# Fitting a minibinder to uroporphyrinogen-III C-methyltransferase

A lysine, with its long hydrocarbon stem and charged tip, projects from a helix of bacterial uroporphyrinogen-III C-methyltransferase. That helix, a neighboring strand and the adjoining loops form the site for a 93-residue minibinder.

Target sequence: MRNGFVSLVGAGPGDADHLTLGALKALQSAQAVLYDALVSEDIIALAPTKCVKICVGKRGDRLSVPQDKTNALMVRLAKKGLHVVRLKGGDPSVFGRVEEERDYLEAHHIAHKTLPGVTAASAAAAQFSFPLTHRGEARSVTFLTGRTKDGSIDL

Starting binder: GVSYTAKRYDFGPGAIFVVRNIRVPKDATHADVRAVVERLARAVLARGERDVIFVVRTADERNLYYAYLDGPSLSFLFEDDEGSEDFTITLPQ

Backbone model:
């Protein structure tokens, strides 16, 4: 049986209206969706009823699923010939661990692609009607995380 | 008894059986979770399911554990604050 395919998909900041068309198309063709707990139920419901849907992340004050266990499950489903959507909040490339997931998939010879998502910063700027940059005044935006993998503050 | 939801997903040439929302006490050890999963795995294997995913939640919803059955091979993919387990046993057929 041929290996399946993994789409690493940004779900945006919560509202389904912020979902990209690419993310929607991937969800609608998915046979399995592995999603972070932060992804809303409205977005998960866009996947087919026949799709396997598994939460792999922390929900509120609950423990998160470690990356290694999520990666193993993702590869196992792909090796059954399934189209797997790994659905991450926001954009996979911004503070996400998408490169770790990509490296794991490549090591197991699983074909994959990454689809962008709307970041929380972009959504907030639109919602509160202010720009992240402004011609003549601000020409750059810096994204900073206040936490590292081990929970410490990294500036 | 242990509460859970079970559903079969058919993909043409194959199927995956998912047993999820398996509830264990908040103070369940990894050994406790393994015992519950192994009991369920033996039951589903006896009913002919050969490709099964198990998802376990503690009663306080603070821990989430995975296991999967591939034929007679049951693999445990557990991790929490107390440590991690990644090993496989073979169930009798």
């Amino acid at each position: 049986m041929r290996n399946g395919f993994v789409s690493l998909v940004g779900a945006g900041p919560g509202d389904a209206d912020h979902l990209t068309l690419g993310a929607l198309k991937a969800l609608q063709s998915a046979q399995a969706v592995l999603y972070d707990a932060l992804v809303s139920e409205d977005i998960i419901a866009l996947a087919p009823t026949k799709c396997v849907k598994i939460c792999v992340g922390k929900r509120g004050d609950r423990l998160s699923v470690p990356q290694d266990k999520t990666n193993a499950l993702m590869v196992r489903l792909a090796k059954k010939g399934l189209h797997v959507v790994r659905l991450k909040g926001g954009d996979p490339s911004v503070f996400g661990r998408v490169e770790e997931e990509r490296d794991y998939l490549e090591a197991h010879h699983i074909a994959h692609k990454t689809l962008p998502g709307v970041t929380a910063a972009s959504a907030a700027a639109a919602q509160f009607s202010f720009p992240l940059t402004h011609r003549g005044e601000a020409r750059s935006v810096t994204f900073l995380t206040g936490r590292t993998k081990d929970g410490s503050i990294d500036l | 008894g242990v509460s859970y939801t079970a559903k079969r997903y058919d993909f043409g040439p194959g199927a995956i059986f998912v047993v999820r929302n398996i509830r264990v006490p908040k103070d369940a050890t990894h050994a406790d979770v393994r015992a519950v999963v192994e009991r369920l795995a033996r039951a589903v294997l006896a009913r002919g399911e050969r490709d099964v995913i198990f998802v376990v939640r503690t009663a306080d919803e603070r821990n989430l554990y995975y296991a999967y059955l591939d034929g007679p091979s049951l693999s445990f993919l557990f991790e929490d604050d107390e440590g991690s387990e990644d090993f496989t046993i073979t169930l009798p057929q």

At the outset, binder L77 rests against this lysine, target K69. Binder Y9, I53, L64 and Y66 follow the target stretch from K50 to V56, while binder D51 and D70 form salt bridges with the target helix.

All structures and effects here come from computational prediction, and none has been confirmed by experiment. Mutations are always in the binder, and each mutant is compared with the parent sequence, meaning the best design so far.

## Mutant 1

F17->P + L64->I changes two strand residues. F17 has no steady target contact, while L64 lies against target V56. Predicted affinity is much lower, and the mutant is dropped. No reliable pose emerges. Proline lacks the backbone NH that strands use for pairing, so damage to the sheet is plausible, though the isoleucine may also contribute.

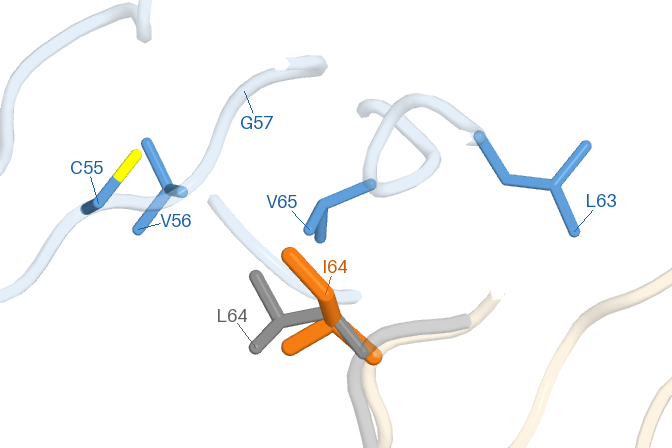
L64->I is laid onto the parent pose near target V56 and L63, with the old side chain gray, the new one orange and target residues blue. Here and below, any dashes link polar atoms that lie close in one sampled model; some don't hold up in repeat predictions, and the text doesn't count them.

## Mutant 2

In Y9->F + F11->L + E61->S, the original tyrosine covers target K50, C51 and V52, the phenylalanine meets target Q31 and L82, and the glutamate has no regular partner. The mutant is predicted to bind worse and is discarded. Its placement is uncertain, so contacts cannot explain the result.

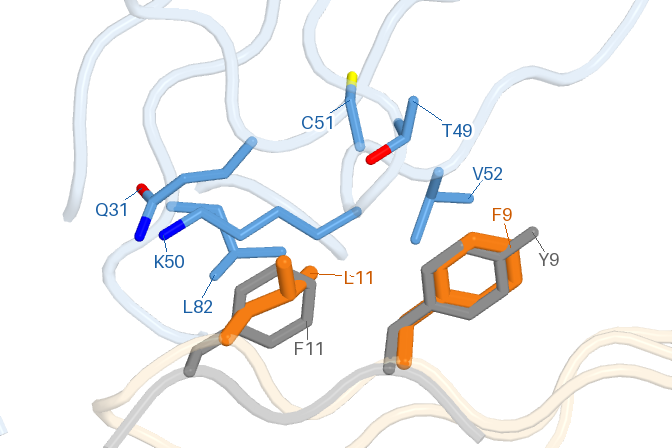
Y9->F + F11->L is shown with target Q31, K50, C51, V52 and L82.

## Mutant 3

S3->T + E79->D alters a loop serine without steady contacts and a strand glutamate touching target P66. The pair is predicted to be neutral, so the parent sequence stays. D79 now meets target K69, binder D86 forms a salt bridge with that lysine, and binder I53 reaches target L77. New contacts need not bring a net gain.

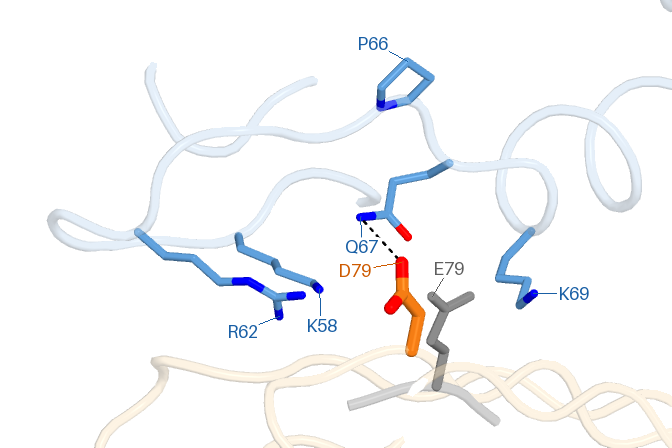
E79->D appears beside target P66, Q67 and K69.

## Mutant 4

L77->D + D81->S replaces the strand leucine against target K69 and a loop aspartate grazing target L63. The modelled interaction gets much stronger, and this becomes the parent sequence.

D77 still lies against the lysine and adds a salt bridge, whereas S81 has no steady contact. Binder R57 gains a hydrogen bond to the backbone of target C55, and binder I53 moves from target I54 to target L77. Matching the lysine's charge is a likely benefit, although the two mutations are not tested separately.

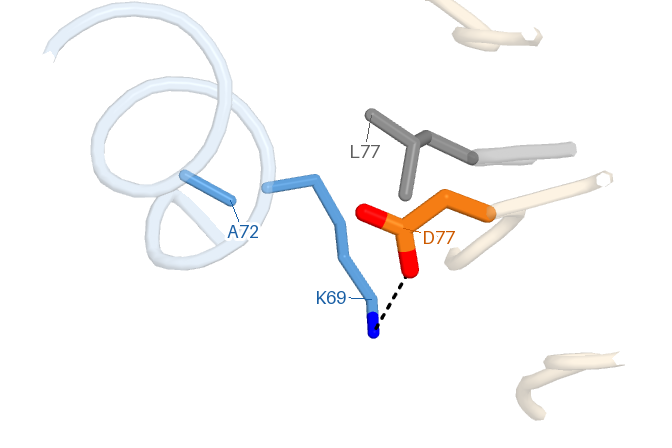
L77->D is drawn with target K69 and A72.

## Mutant 5

D51->E + E79->M changes two strand acids. D51 pairs with target K80, while E79 touches target P66 and K69 near the like-charged target D68. These mutations are expected to hurt badly, and neither is kept. The complex has no dependable pose. Any relief from charge repulsion is apparently outweighed, but the cause remains unclear.

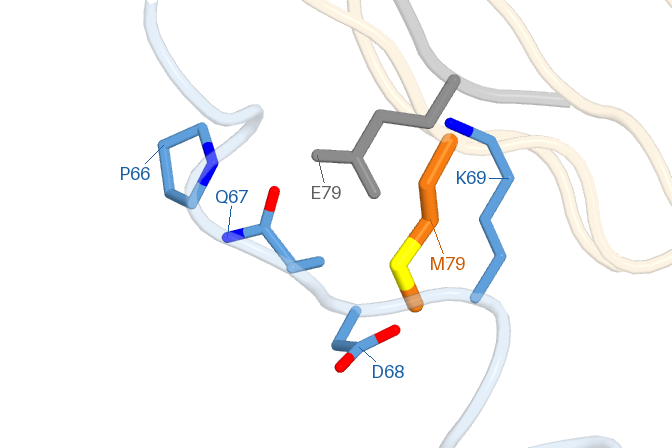
E79->M is shown near target P66, D68 and K69.

## Mutant 6

G14->V + E61->D involves two loops. G14 has no consistent partner, and E61 shares a backbone hydrogen bond with target R59. Predicted affinity is lower, leaving the parent sequence in place. V14 reaches target K80, but D61 only brushes target R62, and binder R57 loses its bonds to the backbone of target C55 and G57. Those losses may outweigh the added packing.

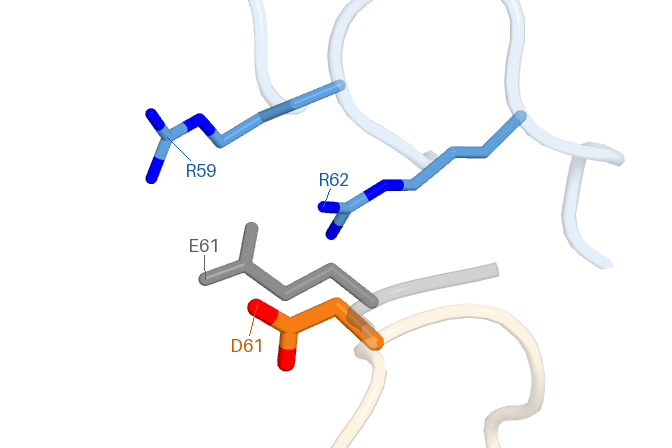
E61->D appears with target R59 and R62.

## Mutant 7

D77->L + E79->S removes the aspartate paired with target K69 and the glutamate against target P66 and K69. The mutant is predicted to bind far worse and is set aside. Leucine touches the lysine without a salt bridge, serine only skims target V65 and P66, and binder R57 again loses its hydrogen bonds. Removing both acids probably leaves the lysine poorly matched.

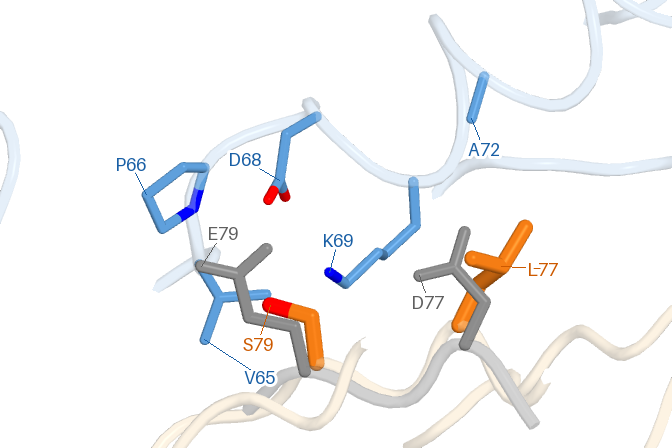
D77->L + E79->S is displayed with target V65, P66 and K69.

## Mutant 8

R57->S + R62->Q + E79->D replaces the strand arginine bonded to target C55 and G57, a loop arginine grazing target K58 and R59, and the glutamate on target P66 and K69. The combination is predicted to be strongly deleterious and is not retained.

S57 has no steady contact, Q62 remains marginal, and D79 lies on target V65. Serine is presumably too short to replace arginine's hydrogen bonds, though the other mutations may share responsibility.

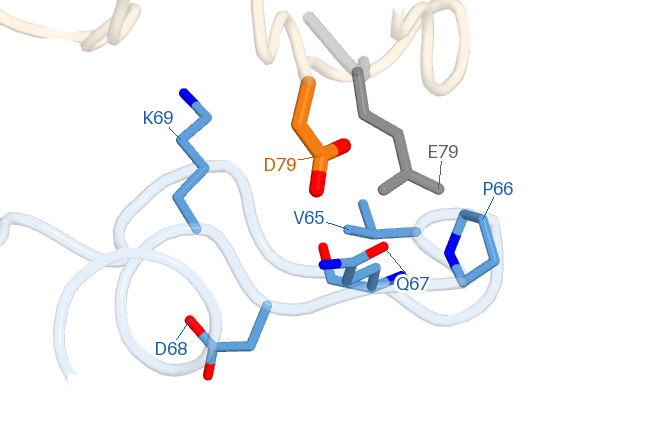
E79->D is shown alongside target V65, P66 and K69.

## Mutant 9

With N63->Y + E79->N, a strand asparagine lightly touching target K58 changes together with the glutamate on target P66 and K69. The modelled interaction gets much weaker, so the parent sequence stands. The binder shifts, with Y63 against target L63 and N79 against target P66, and binder R57 loses its bond to target C55. Either added bulk or lost charge could drive this movement.

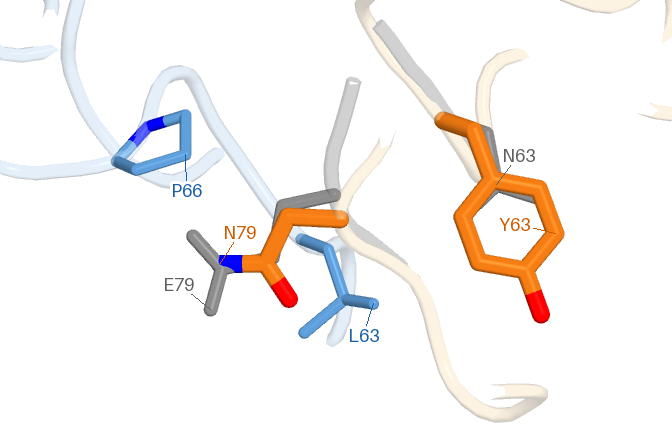
N63->Y + E79->N is drawn near target L63 and P66, with the old binder laid onto the new pose.

## Mutant 10

R20->Q + E61->D + S81->D changes one strand position and two loop positions. R20 hydrogen-bonds to the backbone of target K53, E61 to that of target R59, and S81 has no stable partner. Predicted affinity is higher, and all three mutations enter the parent sequence.

Both hydrogen bonds survive, while D81 adds a salt bridge to target R62 and a hydrogen bond to target S64. These contacts may explain the gain, as may a more negative binder facing a basic surface.

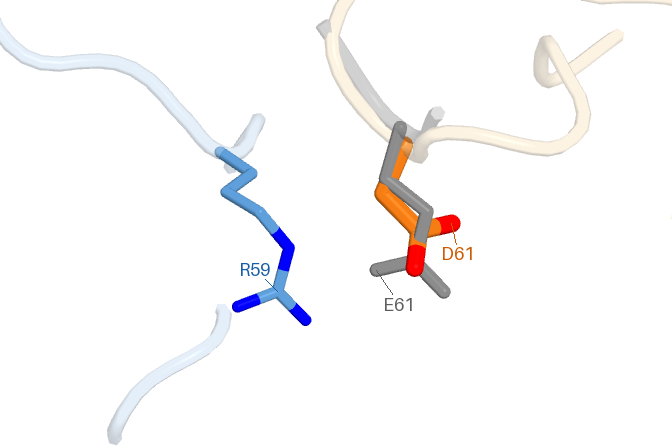
E61->D is pictured next to target R59.

## Mutant 11

G14->V + D80->S changes two loop residues that lack steady target contacts. The mutant is predicted to bind better and becomes the parent sequence. V14 settles against target M1 and K80, S80 stays unengaged, and binder S84 gains a hydrogen bond to target K69. Valine plausibly adds useful nonpolar contact, but its presence in mutant 6 suggests that accompanying residues matter.

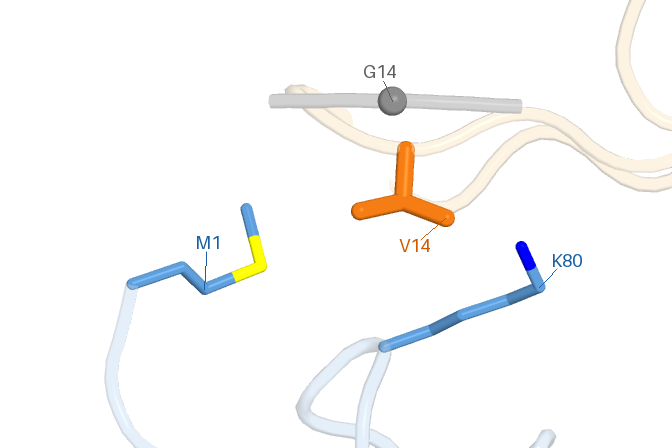
G14->V is shown with target M1 and K80.

## Mutant 12

Y9->P + D60->I replaces the strand tyrosine covering target K50, C51 and V52, plus a loop aspartate just reaching target R59. Predicted affinity is far lower, and both mutations are dropped. P9 contacts only target V52, I60 has no regular partner, and binder R57 loses its backbone bonds. Proline probably sacrifices the ring's broad packing and may distort the strand.

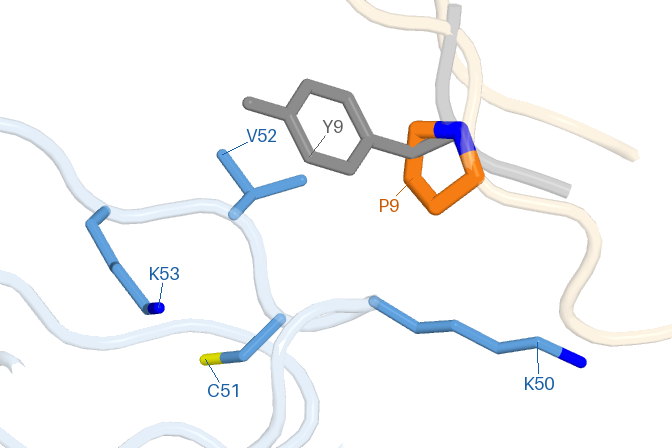
Y9->P appears beside target K50, C51 and V52.

## Mutant 13

Y9->R + R62->Q exchanges the same tyrosine and a loop arginine close to the like-charged target R59. The pair is expected to hurt considerably and is rejected. R9 retains the tyrosine's three partners and hydrogen-bonds to the backbone of target C51, but binder V55, Y68 and S84 lose contacts. A flexible cation may suit the neighborhood of target K50 less well than a ring does.

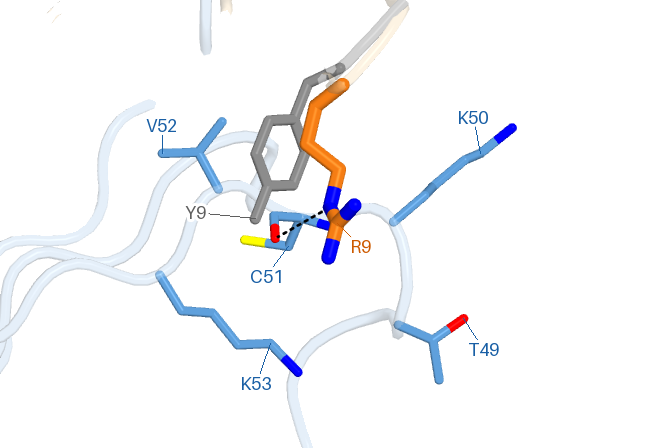
Y9->R is drawn against target K50, C51, V52 and K53.

## Mutant 14

L45->R + R62->K alters a helix leucine without steady target contact and the arginine near target R59. Predicted affinity is essentially unchanged, and the parent sequence is retained. R45 finds no lasting partner, and K62 only skims target K58, R59 and G60, consistent with peripheral roles for both.

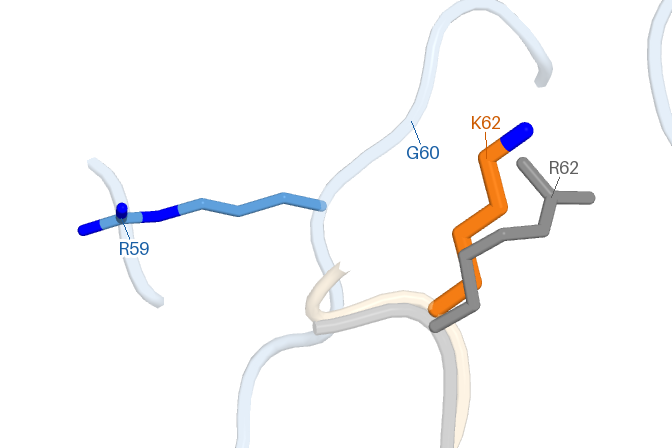
R62->K is shown near target R59 and G60.

## Mutant 15

I16->P + D77->N changes a strand isoleucine resting on target K80 and the aspartate paired with target K69. The modelled interaction gets far weaker, so neither carries forward. P16 loses its contact, and N77 touches the lysine without a salt bridge. Strand disruption and lost charge pairing are both reasonable explanations.

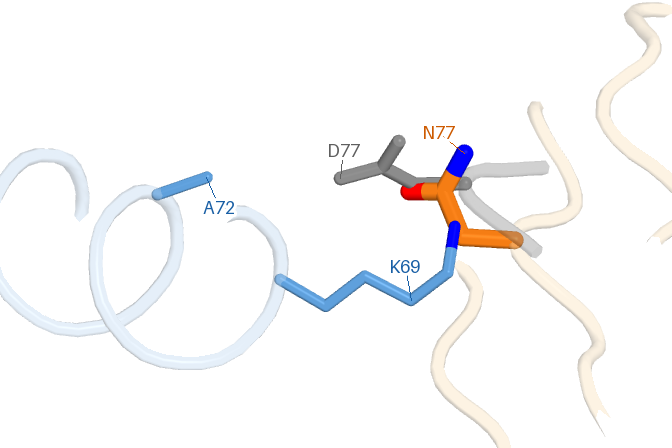
D77->N appears with target K69 and A72.

## Mutant 16

I16->W + F78->T enlarges the isoleucine on target K80 and replaces a strand phenylalanine grazing target K69. This mutant is predicted to bind much worse and is discarded. W16 reaches target L77, K80 and L82, and the backbone of T78 bonds to target K69, yet binder V14 and V55 lose packing contacts. Tryptophan may crowd its neighbors, or losing phenylalanine may unsettle the fold.

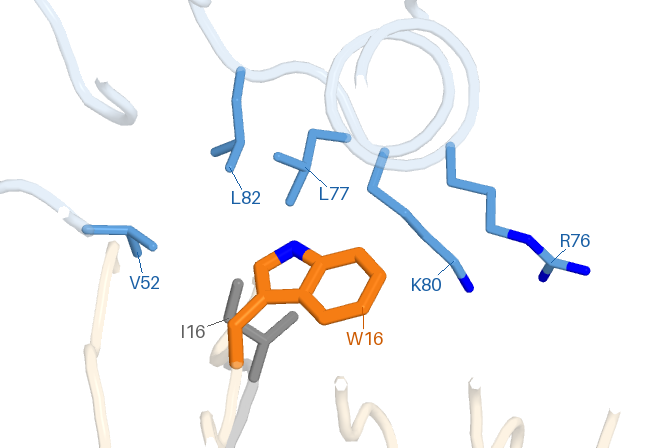
I16->W is displayed among target L77, K80 and L82.

## Mutant 17

D77->L + E79->D removes the salt bridge to target K69 and shortens the acid touching target P66 and K69. The change is predicted to be neutral, and the parent sequence stays. Both positions keep their packing, D79 sits near target D68, and binder D86 now forms a salt bridge with target K69. This substitute partner, absent in mutant 7, may compensate for losing D77.

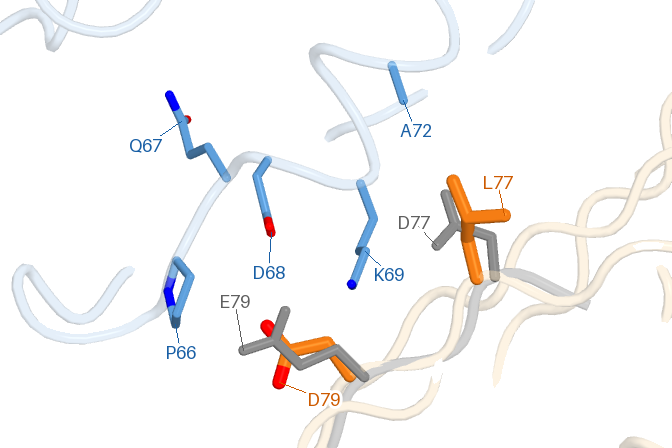
D77->L + E79->D is shown with target P66, D68 and K69.

## What the predictions favor

The best design is mutant 11, with much higher predicted affinity than the start. It carries G14->V + R20->Q + E61->D + L77->D + D80->S, while position 81 has returned to aspartate.

Final binder: GVSYTAKRYDFGPVAIFVVQNIRVPKDATHADVRAVVERLARAVLARGERDVIFVVRTADDRNLYYAYLDGPSLSFDFESDEGSEDFTITLPQ

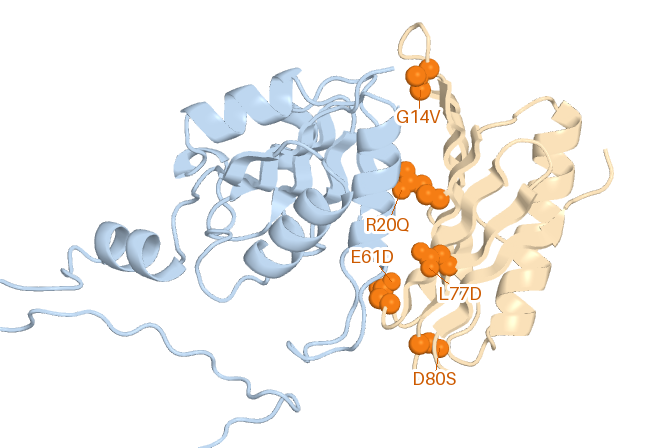
The final complex shows the target in pale blue and the binder in pale orange, with side chains that differ from the start as orange spheres.

The predictions favor acids facing the target's basic helix. Binder D77 pairs with target K69, supported by binder E79 and S84, although another nearby acid may fill that role. Binder D70 and D51 pair with target R76 and K80, respectively.

Along the target strand and following loop, the favored design hydrogen-bonds to backbone: binder Q20 to target K53, the long binder R57 to target C55 and G57, and the main chain of binder D61 to target R59. Packing comes from aromatic rings at binder positions 9, 11, 66 and 68 and moderate aliphatic side chains at 14, 16, 18, 53, 55 and 64, though several of these are never varied.

Because mutations always come in groups, individual warnings remain inferences. The predictions nevertheless argue against proline in the binder's strands, replacing its Y9, shortening its R57, crowding its position 16, or leaving target K69 without an acidic partner.